An edit-by-edit study of a nanobody modelled against chorismate mutase

The starting design was a 116-residue nanobody, modelled with its CDR2 and CDR3 loops and part of its framework lying against the target, chorismate mutase. No laboratory measurements were made, so the structures were all computed and each effect was judged from the predicted interface. Residues are numbered sequentially along each chain, not by an antibody scheme.

Target sequence: MNTKVRGIRGAISVEENTKEAIWKATRQLLLAMVQANQVSTDDIASIFFAITKDLNQAFPARAARQLGWHHVPLLDVQEAAAPDLPRIIRVMMHVNTSKSQDEIVHVYLGEAIKLRPDLAESKQ

Starting nanobody sequence: QVQLQESGGGLVQAGGSLRLSCAASGNTSSIIYMGWYRQAPGKEREFVAGIIVEVKDYADSVKGRFTISRDNAKNTVYLQMNSLKPEDTAVYYCAARSRRNKKYYWGQGTQVTVSS

The two are predicted to dock like this:
């Protein structure tokens, strides 16, 4: 069985618009994504960071360098103009893996859990 | 299916401590995430702390005062709450997610009341 490219989605809320908070939240999210999916950094093809306009004090991609991920291609992008939640960093990570689509674990931390409306409906 | 049972809530004076527990039972082998949320009267449920694999995450309002931990052998997650404040008063809910299930499982909640 050959490896394939899979996308892993992640999101995290950031409590304040500072470089320290942005980088700390991004490092937490990246670590959670690779640990939950058992991903080696050599198998990461690319990481895209989408950041809401109210987080403008740092590029989240620098957090990957702070983790020592020096060979991973990174790109910061502007989040769409009408975000649902303030101060959100979203990540799309592309990896080489033998996992099927349903084996991929997408990761939502902090207030970003609200991007999953099915969670708000599970009061029963 | 996964069932979650919280325990350890109660009444405590400001500055005090409580330890919450959440025991998971049922089909627990695939649980990837466990966490704590809280809801005060008239407010939306808010994130408190969570753990996915070995990565811990905390709301800024509780950093340095609350610690999340887990005991994999008992399928139990703990929330150690120190230096409690009246604004920590809420119903605390445990949440869990399995790898393949798209939904979160929720406990019934445990009341924490912090008096001044």
């Amino acid at each position: 069985m050959n490896t394939k490219v899979r996308g892993i989605r992640g999101a995290i809320s950031v409590e304040e618009n500072t470089k320290e908070a942005i980088w700390k939240a991004t490092r937490q999210l990246l670590l959670a994504m690779v640990q939950a999916n058992q991903v080696s950094t050599d198998d990461i093809a690319s990481i895209f960071f989408a950041i809401t306009k109210d987080l403008n004090q740092a590029f989240p991609a620098r957090a990957a360098r702070q983790l020592g991920w020096h060979h991973v291609p990174l790109l910061d992008v502007q989040e769409a103009a009408a975000p649902d939640l303030p101060r959100i960093i979203r990540v799309m990570m592309h990896v080489n893996t033998s996992k099927s689509q349903d084996e991929i674990v997408h990761v939502y931390l902090g207030e970003a859990i609200k991007l999953r409306p099915d969670l708000a409906e599970s009061k029963q | 299916q996964v069932q979650l049972q919280e325990s350890g809530g109660g009444l405590v004076q400001a500055g005090g401590s409580l330890r919450l527990s959440c025991a998971a039972s049922g089909n627990t082998s695939s649980i990837i995430y466990m966490g704590w949320y809280r809801q005060a009267p008239g407010k939306e449920r808010e994130f408190v702390a969570g753990i996915i694999v070995e990565v811990k995450d905390y709301a800024d309002s509780v950093k340095g005062r609350f610690t999340i931990s887990r005991d994999n052998a008992k399928n139990t997650v703990y929330l150690q709450m120190n230096s409690l404040k009246p604004e920590d008063t809420a119903v605390y809910y445990c949440a869990a997610r399995s790898r393949r299930n798209k939904k979160y499982y929720w406990g019934q909640g445990t009341q924490v009341t912090v008096s001044s």

In the starting model, binder Ile52, Val53 and Val55 of CDR2 rested against the target helix bearing Leu31, Ala32, Gln35 and Ala36, while Ile52 and Asp57 reached the strand containing target Val107 and Leu109. In CDR3, binder Arg97 and Arg99 made hydrogen bonds to the target backbone, Arg100 paired with target Asp102, and Tyr104 lay against target Ile113 and Leu119. CDR1 and the framework supplied further contacts. Each candidate carried one edit and was compared with the current lead, initially this design.

(1) Changing arginine 100 to tyrosine in CDR3 was predicted to be neutral. The arginine had formed a salt bridge with target Asp102, which the uncharged tyrosine only grazed. That charge pair therefore seemed dispensable, as solvent-exposed salt bridges often are. The starting design remained the current lead.

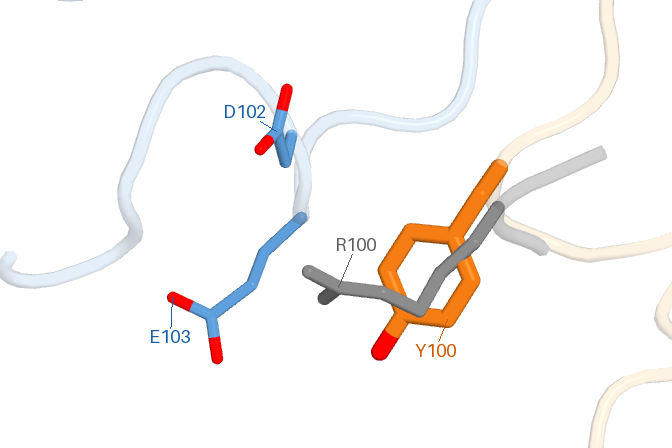
Arginine 100 to tyrosine beside target Asp102 and Glu103, with the old side chain in gray, the new one in orange and target residues in blue. Each close-up shows one of several predicted models, with close polar atoms joined by dashes; the description keeps to bonds found in a majority of the models.

(2) With arginine 99 changed to isoleucine, also in CDR3, the candidate ranked lower. The arginine had hydrogen-bonded to the backbone of target Ala36 and leaned on target Val105. The edited binder could not be placed reliably, but an isoleucine side chain cannot donate a hydrogen bond, which may account for the decline.

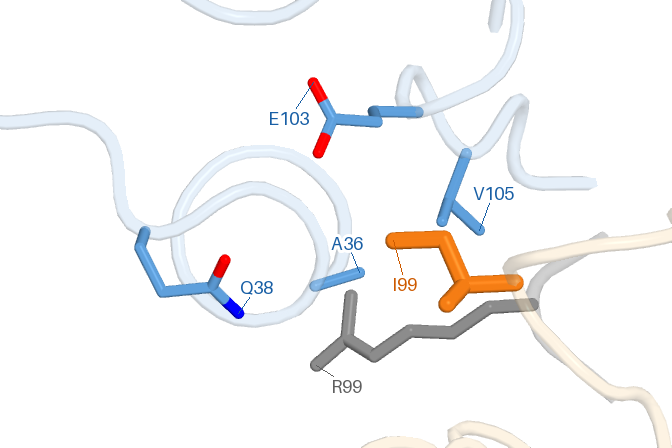
Arginine 99 to isoleucine, with target Ala36, Gln38, Glu103 and Val105.

(3) The CDR2 edit of glutamate 54 to proline came out far behind in the prediction. The glutamate had only brushed target Gln35, and no dependable pose emerged with proline. So small a contact hardly explained the loss. More plausibly, proline, which restricts the backbone and lacks an amide hydrogen, disturbed a loop whose neighbouring residues met the target helix.

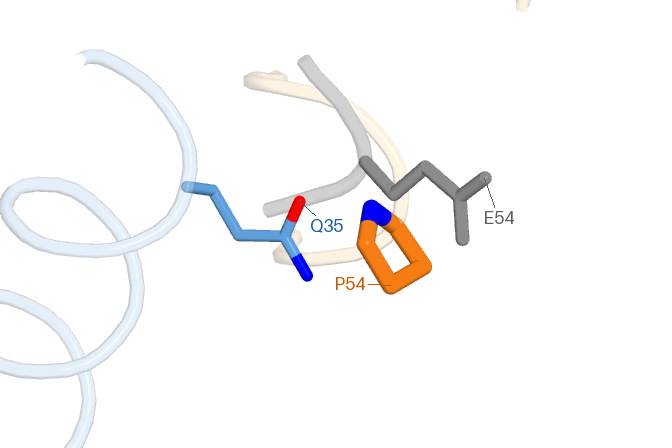
Glutamate 54 to proline, shown with target Gln35.

(4) Changing arginine 100 to proline in CDR3 was predicted to be deleterious. Proline could not keep the salt bridge to target Asp102, and the binder's placement became uncertain. Since tyrosine had given up the same bridge without penalty, the likelier cause was the constraint that proline imposed on the loop.

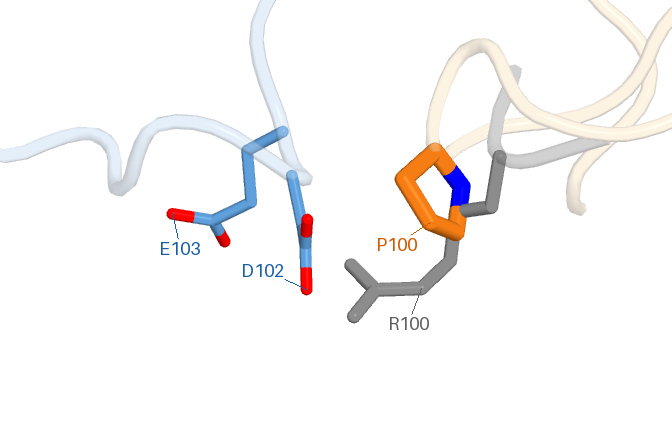
Arginine 100 to proline, with target Asp102 and Glu103.

(5) Replacing aspartate 57 with serine in CDR2 left the ranking essentially unchanged. The aspartate had lain against target Leu109 and hydrogen-bonded to the backbone of target Gly110, whereas the smaller serine scarcely reached either. The aspartate's contacts apparently brought little net benefit, and the current lead was retained.

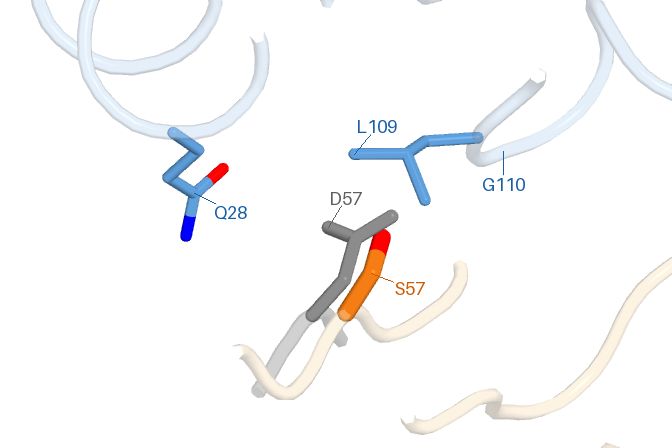
Aspartate 57 to serine, with target Gln28, Leu109 and Gly110.

(6) The modelled interface deteriorated when lysine 102 of CDR3 was changed to leucine. The lysine had made only marginal contact with target Arg116 and Asp118, and the leucine candidate had no trustworthy pose. A hydrophobic group may have been ill suited to these charged surroundings, although the contacts did not establish a cause.

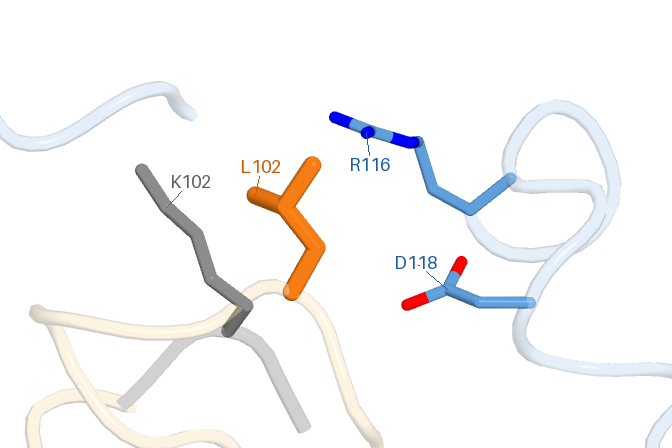
Lysine 102 to leucine, with target Arg116 and Asp118.

(7) Changing valine 55 to tryptophan in CDR2 gave a candidate far inferior by the score. The valine had fitted against target Leu31 and Ala32 on the helix, and with tryptophan the prediction settled on no clear arrangement. A site suited to a compact hydrophobic group probably had no room for the indole ring.

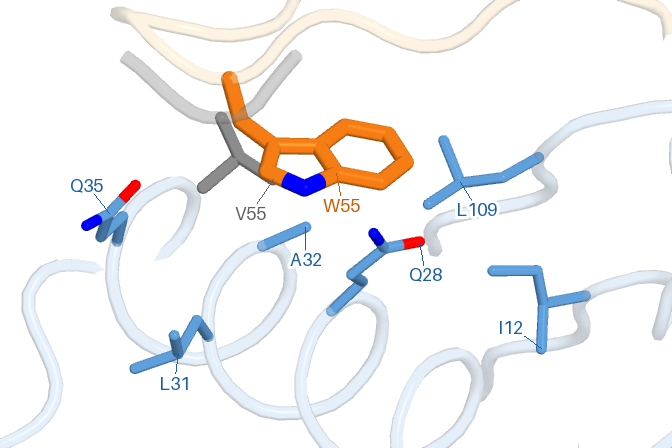
Valine 55 to tryptophan, with target Ile12, Gln28, Leu31, Ala32, Gln35 and Leu109.

(8) The candidate changing tyrosine 104 to tryptophan, in CDR3, came out behind in the prediction. The tyrosine ring had covered target Ile113 and Leu119, while the position of the tryptophan could not be established. Aromatic character alone was evidently insufficient, and the size of the ring or its hydroxyl may have mattered.

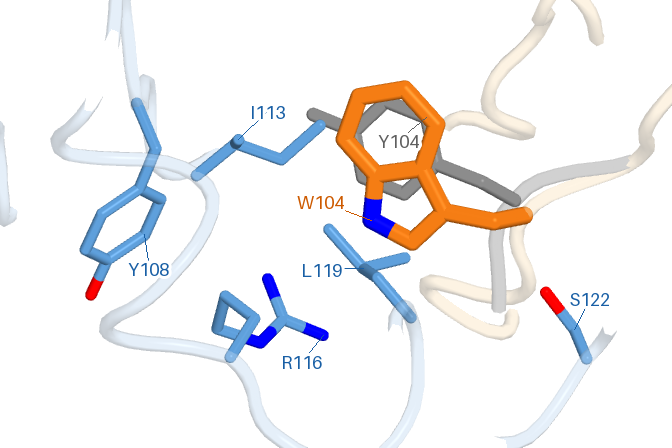
Tyrosine 104 to tryptophan, with the variant laid onto the earlier design's pose beside target Tyr108, Ile113, Arg116, Leu119 and Ser122.

(9) Changing isoleucine 52 to proline in CDR2 was predicted to be strongly deleterious. The isoleucine had spanned target Ala32 and Ala36 on the helix and Val107 on the strand, and the candidate lacked a credible pose. Proline could have both shortened this hydrophobic bridge and distorted the backbone, and this edit alone could not separate the two effects.

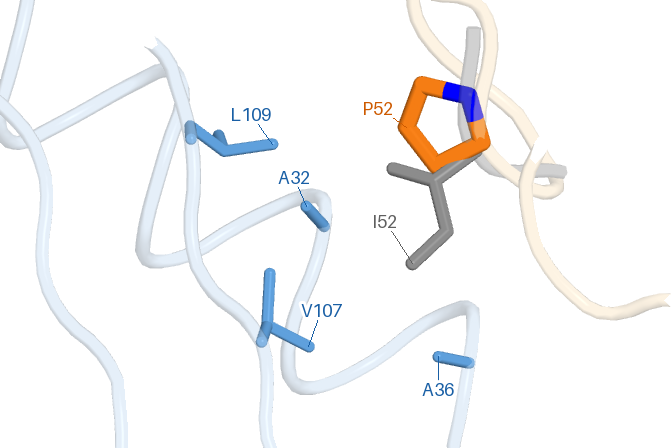
Isoleucine 52 to proline, with the variant superposed on the earlier design's pose near target Ala32, Ala36, Val107 and Leu109.

(10) At the same site, changing isoleucine 52 to threonine ranked far lower. Again no reliable arrangement replaced the contacts with target Ala32, Ala36 and Val107. Threonine keeps isoleucine's branching but is shorter and polar, so the two results together suggested that this patch needed enough hydrocarbon to fill it.

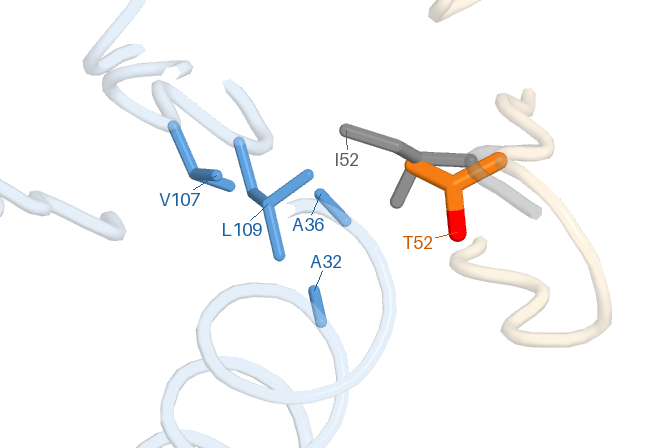
Isoleucine 52 to threonine, with the variant laid onto the earlier design's pose near target Ala32, Ala36, Val107 and Leu109.

(11) The modelled interface improved when lysine 56 of CDR2 was changed to leucine. Both residues hydrogen-bonded to target Gln28 through their backbone, so the new side chain added no direct contact. Elsewhere, binder Trp106 gained contact with target Ala120 and binder Ile32 parted from target Ala36. These changes did not clearly explain the gain. The candidate became the current lead, carrying Leu56 forward.

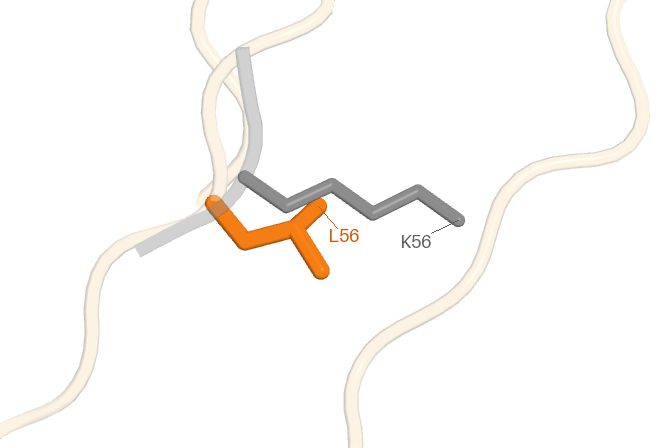
Lysine 56 to leucine, with no target residue close enough to be drawn.

(12) Changing glutamate 54 to threonine in CDR2 was predicted to be beneficial. In the current lead, the glutamate had made a backbone hydrogen bond to target Gln35. Threonine preserved it, added a side-chain hydrogen bond and nestled against the same glutamine, although binder Trp106 lost its contact with target Ala120. A short hydroxyl-bearing residue seemed to match this polar partner while, unlike proline, keeping an ordinary backbone. Thr54 joined Leu56 in the current lead.

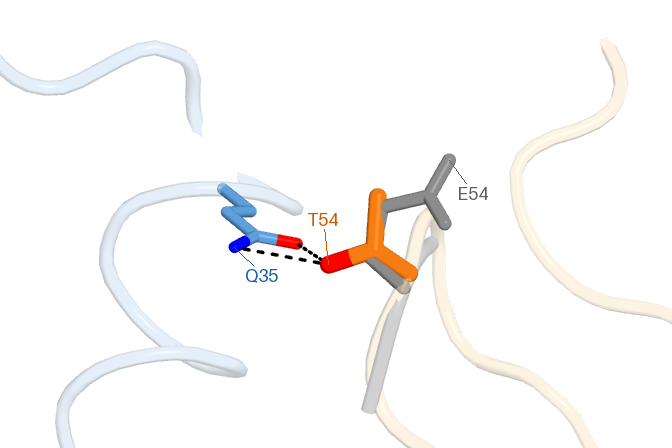
Glutamate 54 to threonine, shown with target Gln35.

(13) A change of arginine 97 to serine in CDR3 proved far inferior by the score. In the current lead the arginine only skimmed target Val105 and His106, and serine held no consistent target contact. The binder shifted, gaining contacts with target Ala36, Gly110 and Glu15, while binder Thr54 and Asp57 lost their close fit against target Gln35 and Leu109, respectively. The arginine may thus have helped to position the binder more than its slight contacts implied.

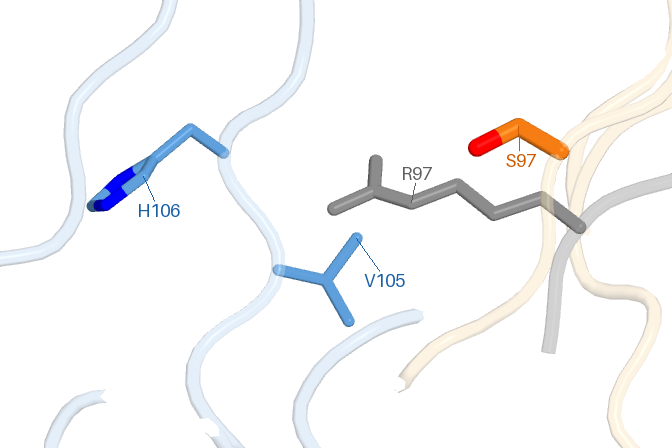
Arginine 97 to serine, with target Val105 and His106.

(14) Changing asparagine 101 to tyrosine in CDR3 came out about level in the prediction. The asparagine had made a backbone-to-backbone hydrogen bond with target Asp102 and another bond to the backbone of target Ile104, whereas tyrosine found no lasting partner. Binder Thr54 also fitted less closely against target Gln35, but a new salt bridge between binder Lys103 and target Glu121 may have offset the losses. The edit was not retained.

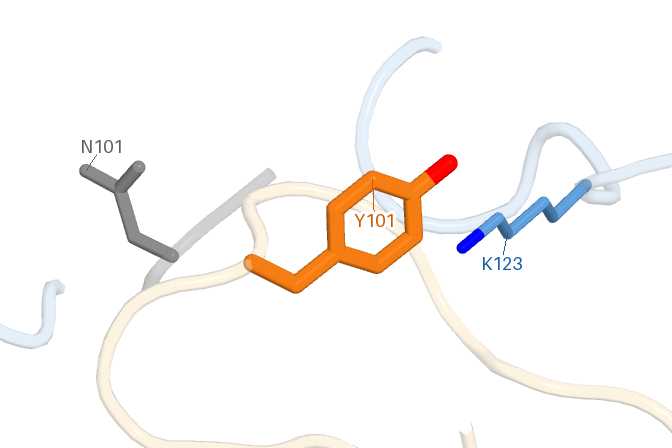
Asparagine 101 to tyrosine, with the old binder laid onto the new pose and target Lys123 drawn.

(15) When arginine 97 of CDR3 was changed to leucine, the modelled interface deteriorated sharply. The light contacts with target Val105 and His106 gave way to an unresolved pose. As neither a small polar residue nor a hydrophobic one could substitute, arginine's reach or charged tip was probably important. Its hydrogen bond to the backbone of target His106 in the starting model supported this reading.

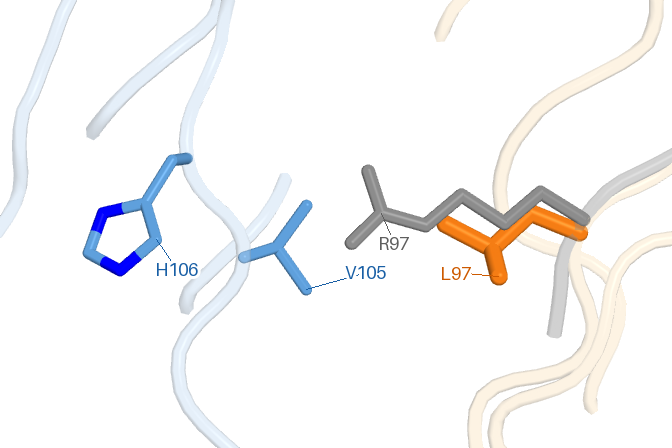
Arginine 97 to leucine, with the variant superposed on the earlier design's pose beside target Val105 and His106.

(16) The candidate changing aspartate 57 to leucine in CDR2 ranked higher. Leucine surrendered the hydrogen bond to the backbone of target Gly110 but lay against both target Leu109 and Gln28. The binder shifted and its framework made new contacts: Tyr37 hydrogen-bonded to the backbone of target Gly110, while Glu44 formed a salt bridge, and Arg45 a backbone hydrogen bond, with target Lys114. Binder Asp60 also moved away from the like charge of target Glu111, although binder Ile32 and Thr54 lost their close fit against target Val105 and Gln35. Because serine had been neutral here, in the starting design, the gain probably reflected added hydrophobic bulk and the adjusted pose more than removal of the charge. Leu57 was carried into the current lead.

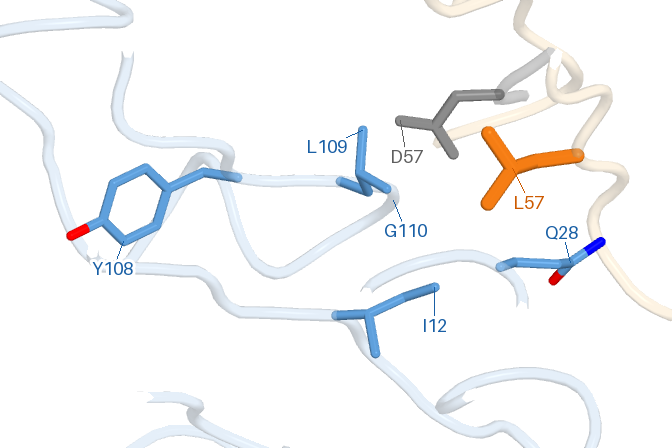
Aspartate 57 to leucine, with target Ile12, Gln28, Tyr108, Leu109 and Gly110.

(17) Changing valine 55 to asparagine in CDR2 was predicted to be highly deleterious. The valine had sat against target Gln28, Leu31 and Ala32, and asparagine exchanged these contacts for a hydrogen bond to target Gln35. Binder Thr54 lost its backbone bond to that glutamine, while binder Ile32 regained contact with target Val105. Taken with the tryptophan result, this suggested that the site required a side chain both small and nonpolar.

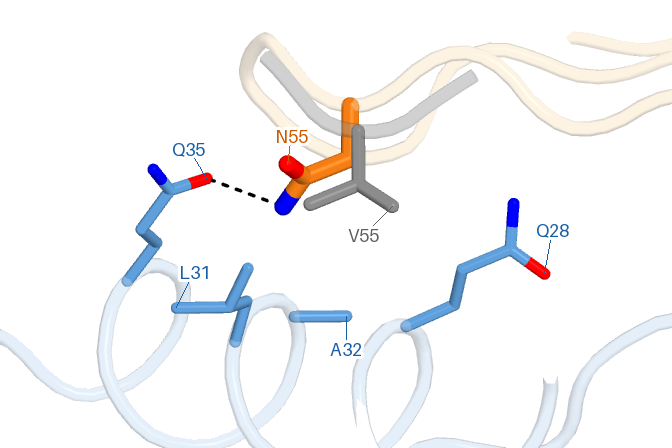
Valine 55 to asparagine, with target Gln28, Leu31, Ala32 and Gln35.

(18) Changing arginine 99 to isoleucine in CDR3, this time in the current lead, came out far behind in the prediction. Isoleucine made contact with target Val105, but the arginine's hydrogen bond to the backbone of target Ala36 was gone. The edit had now been unfavourable in two backgrounds, suggesting that a hydrophobic contact could not replace this polar anchor.

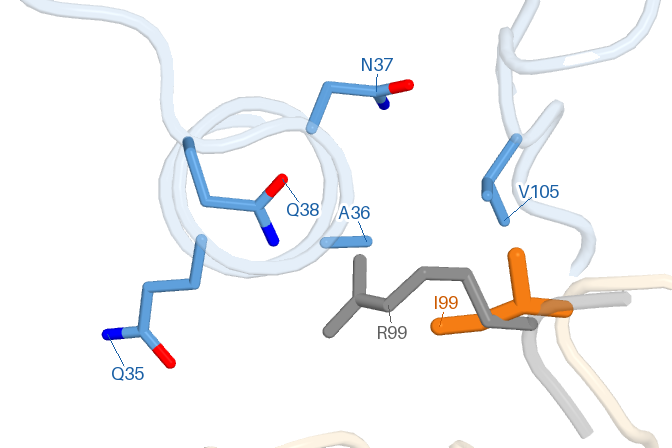
Arginine 99 to isoleucine, with target Gln35, Ala36, Asn37, Gln38 and Val105.

The best design overall was candidate 16, which combined three CDR2 edits: lysine 56 to leucine, glutamate 54 to threonine and aspartate 57 to leucine. It ranked far higher than the starting design, and its interface was predicted with confidence.

Final nanobody sequence: QVQLQESGGGLVQAGGSLRLSCAASGNTSSIIYMGWYRQAPGKEREFVAGIIVTVLLYADSVKGRFTISRDNAKNTVYLQMNSLKPEDTAVYYCAARSRRNKKYYWGQGTQVTVSS

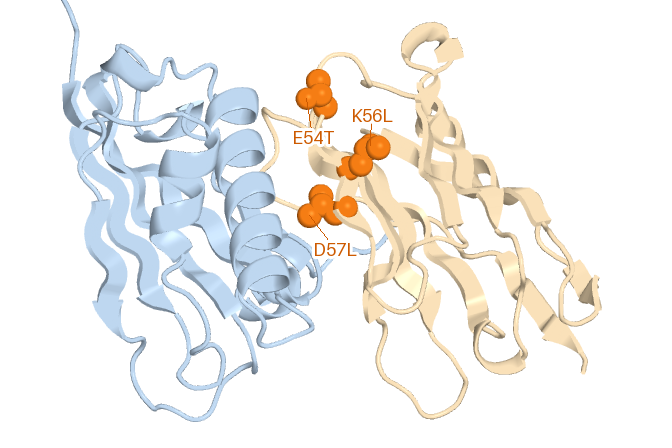
The whole final complex, with the target in pale blue, the binder in pale orange and the side chains that differ from the start as orange spheres.

Against this target, the predictions favoured a binder whose CDR2 laid well-fitted hydrophobic side chains across the helix and strand. These were isoleucine at 52 against target Ala32, Val107 and Leu109, a compact valine at 55 against target Gln28, Leu31 and Ala32, and leucine at 57 against target Gln28 and Leu109. Threonine at 54 supplied hydrogen bonds to target Gln35, and leucine was preferred to lysine at 56 for reasons the contacts left open. In CDR3, the predictions favoured arginines at 97 and 99, bonded to the backbone of target His106 and Ala36, together with lysine at 102 and tyrosine at 104, the latter over target Ile113 and Leu119. Framework contacts with target Gly110, Ile113 and Lys114 completed the modelled interface, though those binder positions were never edited.

Binder positions 100 and 101 each tolerated tyrosine without gain. The predictions argued against proline at 52, 54 or 100, polar replacements at 52 or 55, tryptophan at 55 or 104, and exchanging the long basic side chains at 97, 99 or 102 for shorter, uncharged ones.